Researcher: The surface this nanobody covers on a Clostridium phage tail assembly protein is mostly helical, with a strand and loops alongside.

The target sequence is: MASFNLNKVVLELEIGEEDYIATVDIKTVAHYKKENKSSFLQDIQKVGEMDEEVIIKLLGSIVRKSEKSNPVGAKFFEQYNPLAVIEMFTPVLVEVLGLNMPEATNETEKK

The starting nanobody is: QVQLVESGGGLVQPGGSLRLSCVASGFAASDLSKIVYGWFRQAPGKEREGLSLIMADPKGATSYSDSVKGRFTISRDNAKNTVYLQMNSLKPEDTAVYYCVASVVINRRLHRYWGQGTQVTVSS

Structure prediction before any mutation:
Amino acid sequence: MASFNLNKVVLELEIGEEDYIATVDIKTVAHYKKENKSSFLQDIQKVGEMDEEVIIKLLGSIVRKSEKSNPVGAKFFEQYNPLAVIEMFTPVLVEVLGLNMPEATNETEKK
Amino acid sequence: QVQLVESGGGLVQPGGSLRLSCVASGFAASDLSKIVYGWFRQAPGKEREGLSLIMADPKGATSYSDSVKGRFTISRDNAKNTVYLQMNSLKPEDTAVYYCVASVVINRRLHRYWGQGTQVTVSS
Repeated sequence: MASFNLNKVVLELEIGEEDYIATVDIKTVAHYKKENKSSFLQDIQKVGEMDEEVIIKLLGSIVRKSEKSNPVGAKFFEQYNPLAVIEMFTPVLVEVLGLNMPEATNETEKK
Repeated sequence: QVQLVESGGGLVQPGGSLRLSCVASGFAASDLSKIVYGWFRQAPGKEREGLSLIMADPKGATSYSDSVKGRFTISRDNAKNTVYLQMNSLKPEDTAVYYCVASVVINRRLHRYWGQGTQVTVSS
């Protein structure tokens, strides 16, 4: 029987010439609610709908310089082309959320 | 080794259509469902511009830049590991080299792969 890992996922990524990480923890969730006045968990489902503004907001709370750093914020991504950001970083959202991505939920809503 | 190979470019008159293909190879089977594919283009003297993307999941969610929305359609055939860009109502400003791009997390690191590009020329 295969085991599964309950620990949080930490991904490595390079943005420009600098190294960042992507992860979801309590800091991510708190940052998202404070910055966007919206629920992180509820907004995850909009990734499957390709809601570009929400995807950038999610990334802003998930991406940070190090585990101890504050999230970079959605404004960090304003310096880049939005479609390029979404193309480059949507795989990060899929992997960091790890499992029953909004895709699985959206499959039951999709006819 | 991962490769993306574009084809289907060429010379076309304004108002015409072309269908670009991008064949992906070299990915592990376990990574295929996690890839996000996109199309970019670069016209002479201009910055590279993102055009469209498609998620690998069965939903196949897509997004488009405003410059091509309504004229271009991205699609995929998972059995052939192929991504398509159907380009309709082509204009001279669509003249560019078109690139296929794949983004995927492998071993907890984000990777991005580019094709070599295919030339599209729209000229009367």

Numbering is sequential along each chain, with no antibody scheme. How do they meet?

Modeller: The binder's CDR1, CDR2 and framework cover the target's helical stretch from L83 to P91, plus M50 and E52. CDR3 spans the helical surface and the target strand from L11 to L13. All structures and binding effects here come from computation, not measurement. Each mutant is compared with the template, the best design so far.

Researcher: Does predicted binding rise after S103R in CDR3?

Modeller: No, it falls sharply. The serine sits against target M88 and P91, and with arginine no reliable binding arrangement emerges. The long, charged side chain probably lacks room against these nonpolar residues.

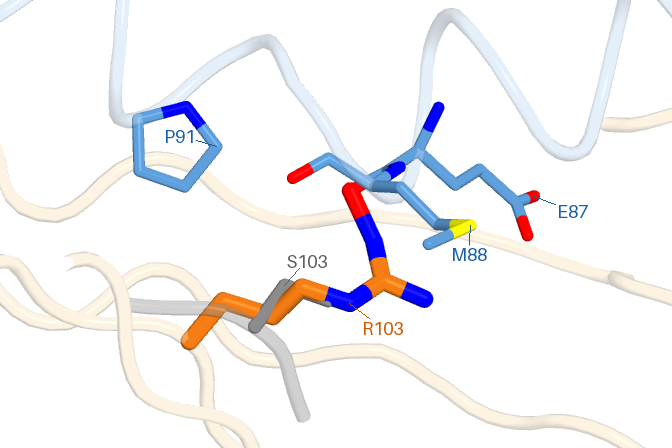
S103R, with the old side chain in gray, the new one in orange, and target E87, M88 and P91 in blue. In every panel, a dashed line is a polar contact in that particular model; the text counts only contacts that most of the models share.

Researcher: Does L53R in CDR2 hurt or help?

Modeller: It hurts predicted binding. Leucine rests against target M50, L83, I86 and E87, whereas the mutant cannot be placed with confidence. Despite that glutamate, the patch is mostly hydrophobic, so burying a charge there is probably costly.

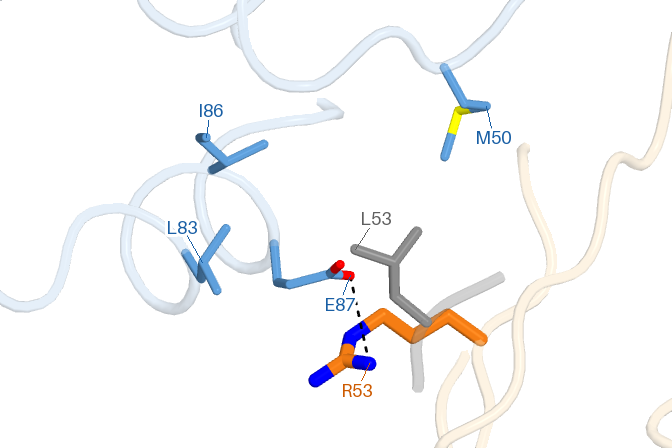
L53R beside target M50, L83, I86 and E87.

Researcher: Good or bad for binding: S103I?

Modeller: Very bad, in the prediction. Serine's fit against target M88 and P91 again gives way to an uncertain complex. Isoleucine is uncharged, so size, or loss of the hydroxyl, explains both replacements better than charge does.

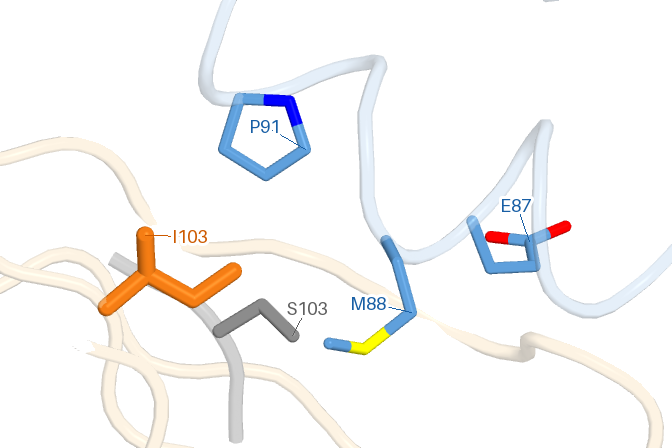
S103I beside target E87, M88 and P91.

Researcher: Tell me if M55F in CDR2 compromises binding.

Modeller: It doesn't; it strengthens predicted binding. Phenylalanine keeps methionine's contacts with target M50 and T90 and adds M101 and P102, plausibly because a broad ring can bridge these patches. Binder V36 and A61 also reach target M101 and P102 respectively, and binder K59 gains a backbone hydrogen bond with target A104. In exchange, binder V36, L53 and S63 let go of target T90, M50 and E52 respectively. This mutant becomes the template.

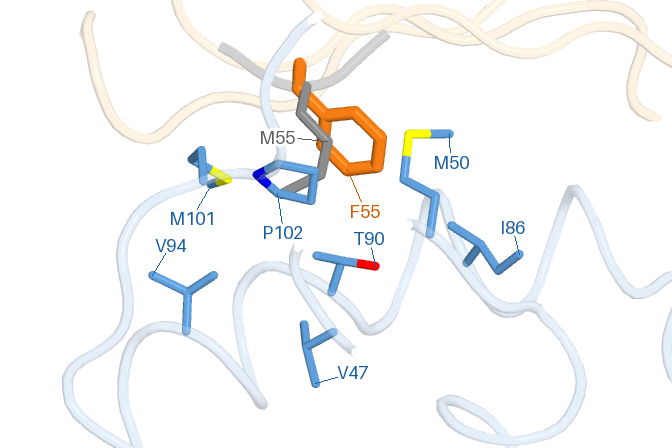
M55F among target M50, T90, M101 and P102.

Researcher: Does binding rise after A56G, next door?

Modeller: Yes, it is predicted to rise. Alanine lies against target M101, which glycine only grazes, but binder F55 gains contact with target I86. Losing the methyl group may give the loop freedom to seat the ring better. The template now carries M55F/A56G.

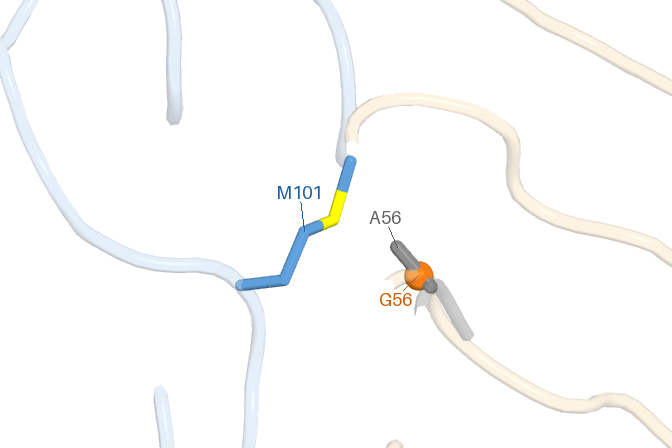
A56G beside target M101.

Researcher: Say whether V105F in CDR3 hurts or helps.

Modeller: It hurts predicted binding badly. Valine nestles among target L11, P91, V92 and E95, where strand meets helix. With phenylalanine the binder has no dependable placement, which suggests that the ring overfills this space.

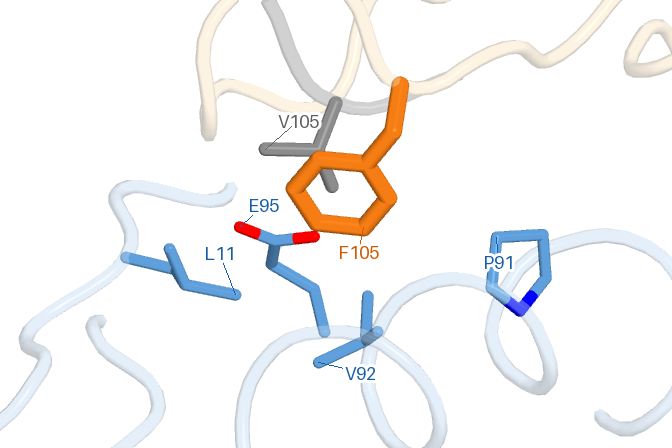
V105F among target L11, P91, V92 and E95.

Researcher: Is V105W good or bad for binding?

Modeller: Bad, with a large predicted loss. Valine's packing between the target's strand and helix is again replaced by an unresolved arrangement. Both aromatics are hydrophobic, so shape and size are the likely limits.

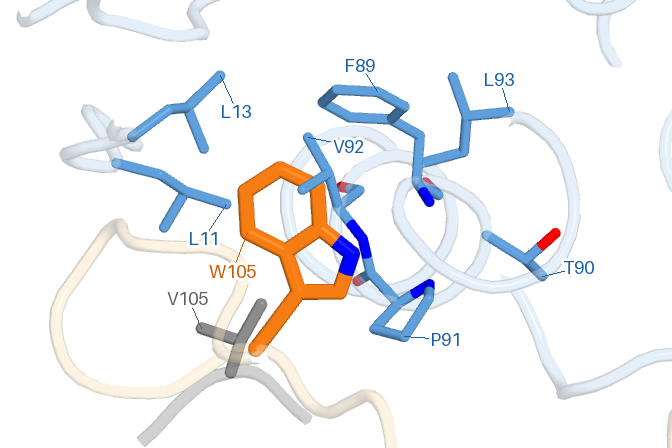
V105W laid onto the template's pose, with target L11, L13, F89, P91 and V92.

Researcher: Does L110Y in CDR3 compromise binding?

Modeller: Yes, predicted binding is compromised. Tyrosine retains leucine's backbone hydrogen bond with target E12 and its packing against L13, M88 and V92. It adds a hydrogen bond to the target's M88 backbone but loses F89. The new polar contact apparently cannot repay the loss of leucine's hydrophobic fit.

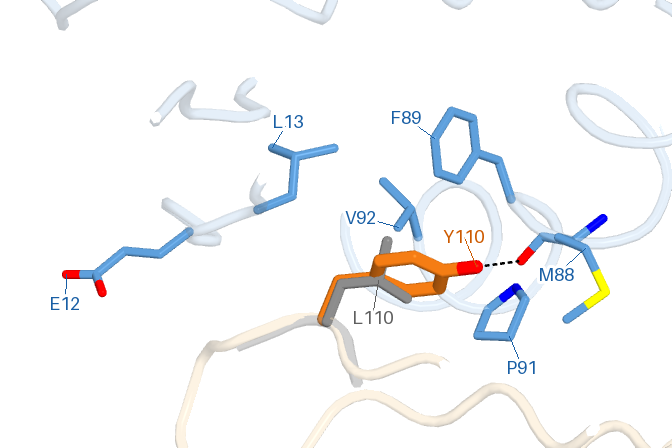
L110Y with target E12, L13, M88, F89 and V92.

Researcher: Determine whether binding rises after G60K in CDR2.

Modeller: No, modelled binding drops steeply. Glycine just brushes target P102 and A104, and lysine finds no lasting partner. Despite some gains elsewhere, binder V36 loses target E87 and M101, and binder L53 loses target L83. Glycine may permit a loop shape that a side chain disturbs.

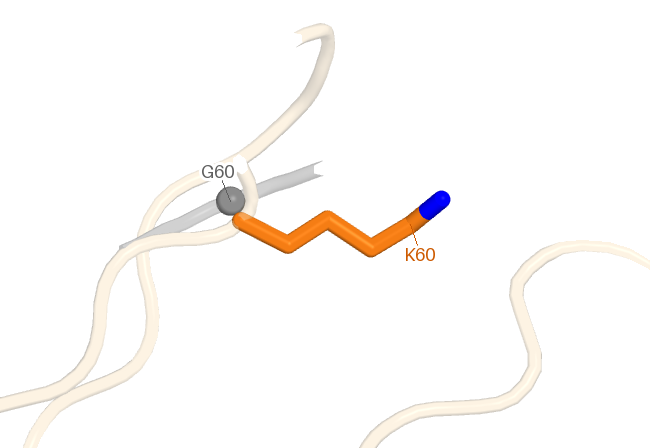
G60K, with the old binder laid onto the new pose and no target residue near enough to draw.

Researcher: Does K59R in the same loop hurt or help?

Modeller: Neither; predicted binding is about level. Arginine keeps lysine's backbone hydrogen bond with target A104 and adds a salt bridge to target E103, while binder S63 picks up target M50. Salt bridges often earn little because water competes for both charges, which may apply here. The template keeps K59.

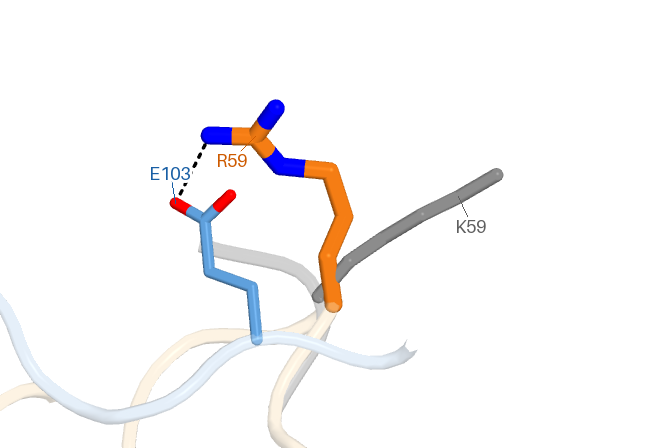
K59R beside target E103.

Researcher: Good or bad: G60A?

Modeller: Bad for predicted binding. Alanine keeps glycine's glancing contacts with target P102 and A104 and also skims E103, so the contacts don't explain the loss. Taken with the lysine result, it suggests that the loop needs glycine's backbone freedom.

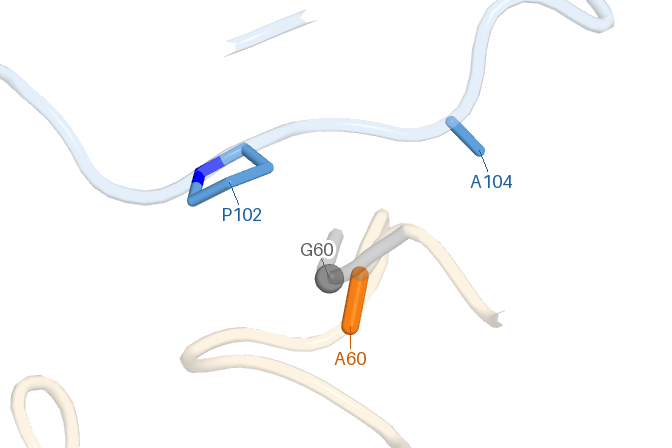
G60A beside target P102 and A104.

Researcher: Tell me if V36F in CDR1 compromises binding.

Modeller: Yes, severely, in the prediction. Valine touches target E87, P91 and M101; phenylalanine meets T90, P91 and V94, and the binder shifts. Binder L53 and S63 recover their earlier partners, but binder F55 loses target I86, T90 and M101. The new ring seems to crowd F55 out of position.

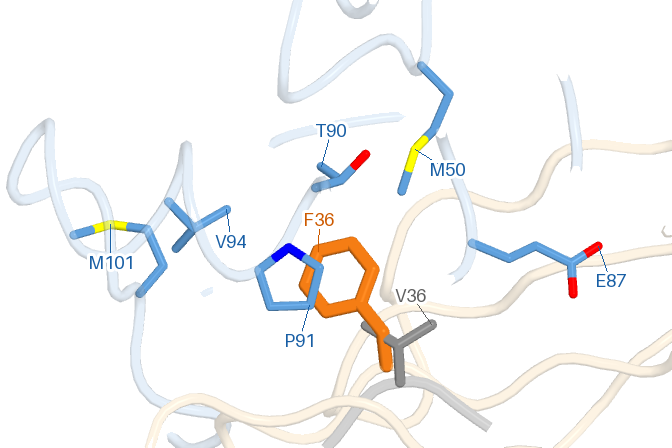
V36F among target E87, T90, P91, V94 and M101.

Researcher: Does binding go up with A61I in CDR2?

Modeller: No, it is expected to fall a long way. In the template, alanine fits against target M50, P102 and E103 and shares a backbone hydrogen bond with P102. Isoleucine manages only faint contact with target G48 and M50. Its branched bulk probably keeps the backbones from approaching closely.

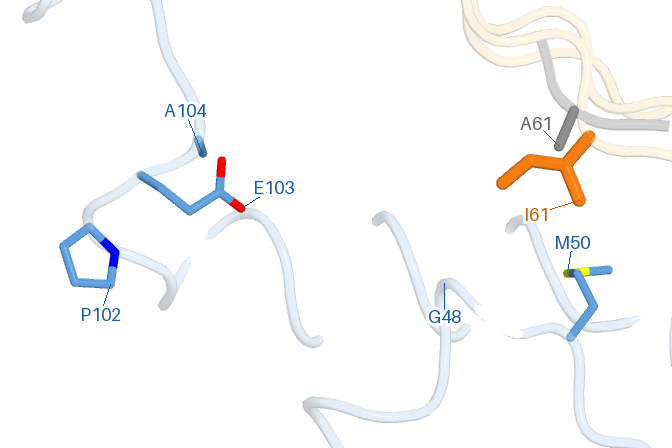
A61I with target G48, M50, P102, E103 and A104.

Researcher: Say whether R112N in CDR3 hurts or helps.

Modeller: It helps predicted binding. Arginine forms a salt bridge with target E87 and leans on M88. Asparagine gives up the bridge, stays against M88 and hydrogen bonds to its backbone. Binder W114 gains contact with that methionine as binder L110 loses it; binder S63 regains its bond to target E52, and binder F55 loses target I86. A shorter polar side chain may let this region sit more snugly. R112N joins the template.

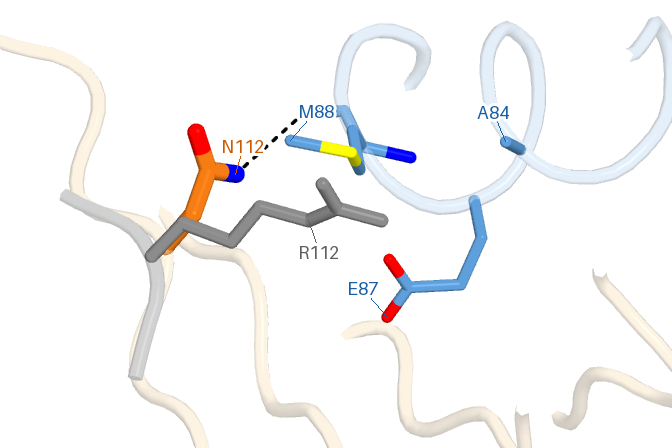
R112N beside target A84, E87 and M88.

Researcher: Is S103F good or bad on this template?

Modeller: Very bad for computed binding. Serine now hydrogen bonds to target E87 and sits against E87 and M88, while phenylalanine leaves the complex uncertain. Charged, branched and aromatic replacements all fare poorly, pointing to a tight site suited to a small hydroxyl-bearing residue.

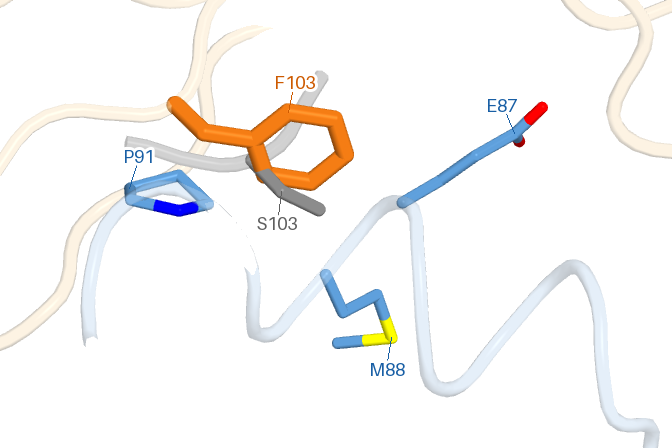
S103F beside target E87, M88 and P91.

Researcher: Does V36R compromise binding?

Modeller: Yes, the predicted loss is large. Valine contacts target E87 and P91; arginine lies against T90 and P91 without pairing with the glutamate. Binder S103 and N112 lose their hydrogen bonds to target E87 and M88 respectively. As with phenylalanine, extra bulk here seems to unsettle neighbouring contacts.

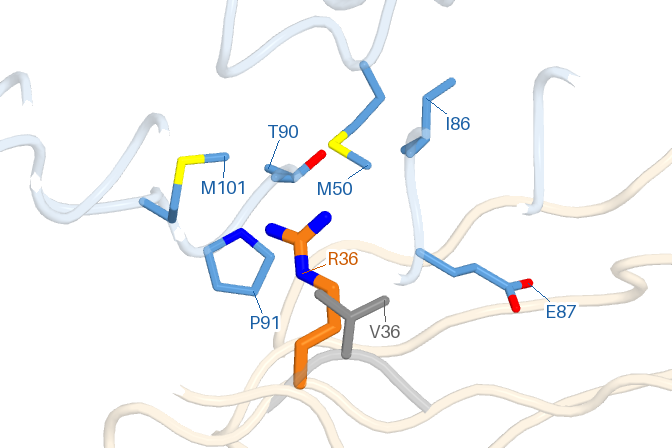
V36R among target I86, E87, T90 and P91.

Researcher: Determine whether binding rises after R108W in CDR3.

Modeller: No, predicted binding falls greatly. Tryptophan preserves arginine's contact with target L11 and backbone hydrogen bond with E12, and adds V9. However, binder V105 loses target V92, and binder V36 loses target E87. The ring may disturb the wider fit, though these modest changes don't fully explain the drop.

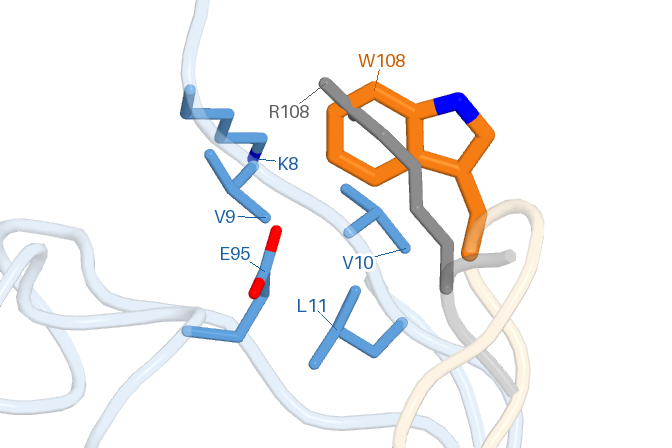
R108W with target V9, V10, L11 and E95.

Researcher: Which design comes out best overall?

Modeller: M55F/A56G/R112N, which is predicted to bind far better than the starting nanobody and has a confidently modelled interface.

Its sequence is: QVQLVESGGGLVQPGGSLRLSCVASGFAASDLSKIVYGWFRQAPGKEREGLSLIFGDPKGATSYSDSVKGRFTISRDNAKNTVYLQMNSLKPEDTAVYYCVASVVINRRLHNYWGQGTQVTVSS

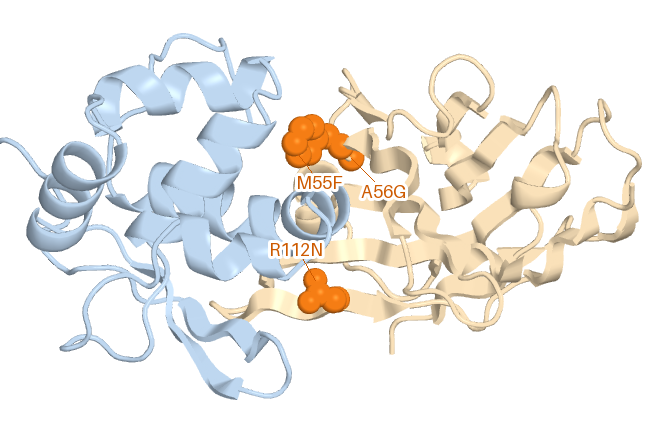
The whole complex, with the target in pale blue, the binder in pale orange and M55F/A56G/R112N as orange spheres.

Researcher: What does this target want from a binder?

Modeller: The predictions favor closely fitted hydrophobic packing on its helical face, from binder V36, F40, L53, V101 and W114. In CDR2 they favor phenylalanine at 55 with glycine beside it. That ring covers target M50 and T90 in the best design, where its earlier reach to M101 and P102 is no longer evident.

Between the target's strand and helix, they favor aliphatic side chains at binder V105 and L110. Target E12 is held by the backbones of binder R108 and L110 and a salt bridge from binder R109. Short polar residues, binder S63, S103 and N112, supply hydrogen bonds to target E52, E87 and the M88 backbone respectively.

They disfavor added bulk at binder positions 36, 60, 61, 103 and 105, arginine at 53, tryptophan at 108 and tyrosine at 110. On this surface, fitting the available space appears to matter more than adding a salt bridge.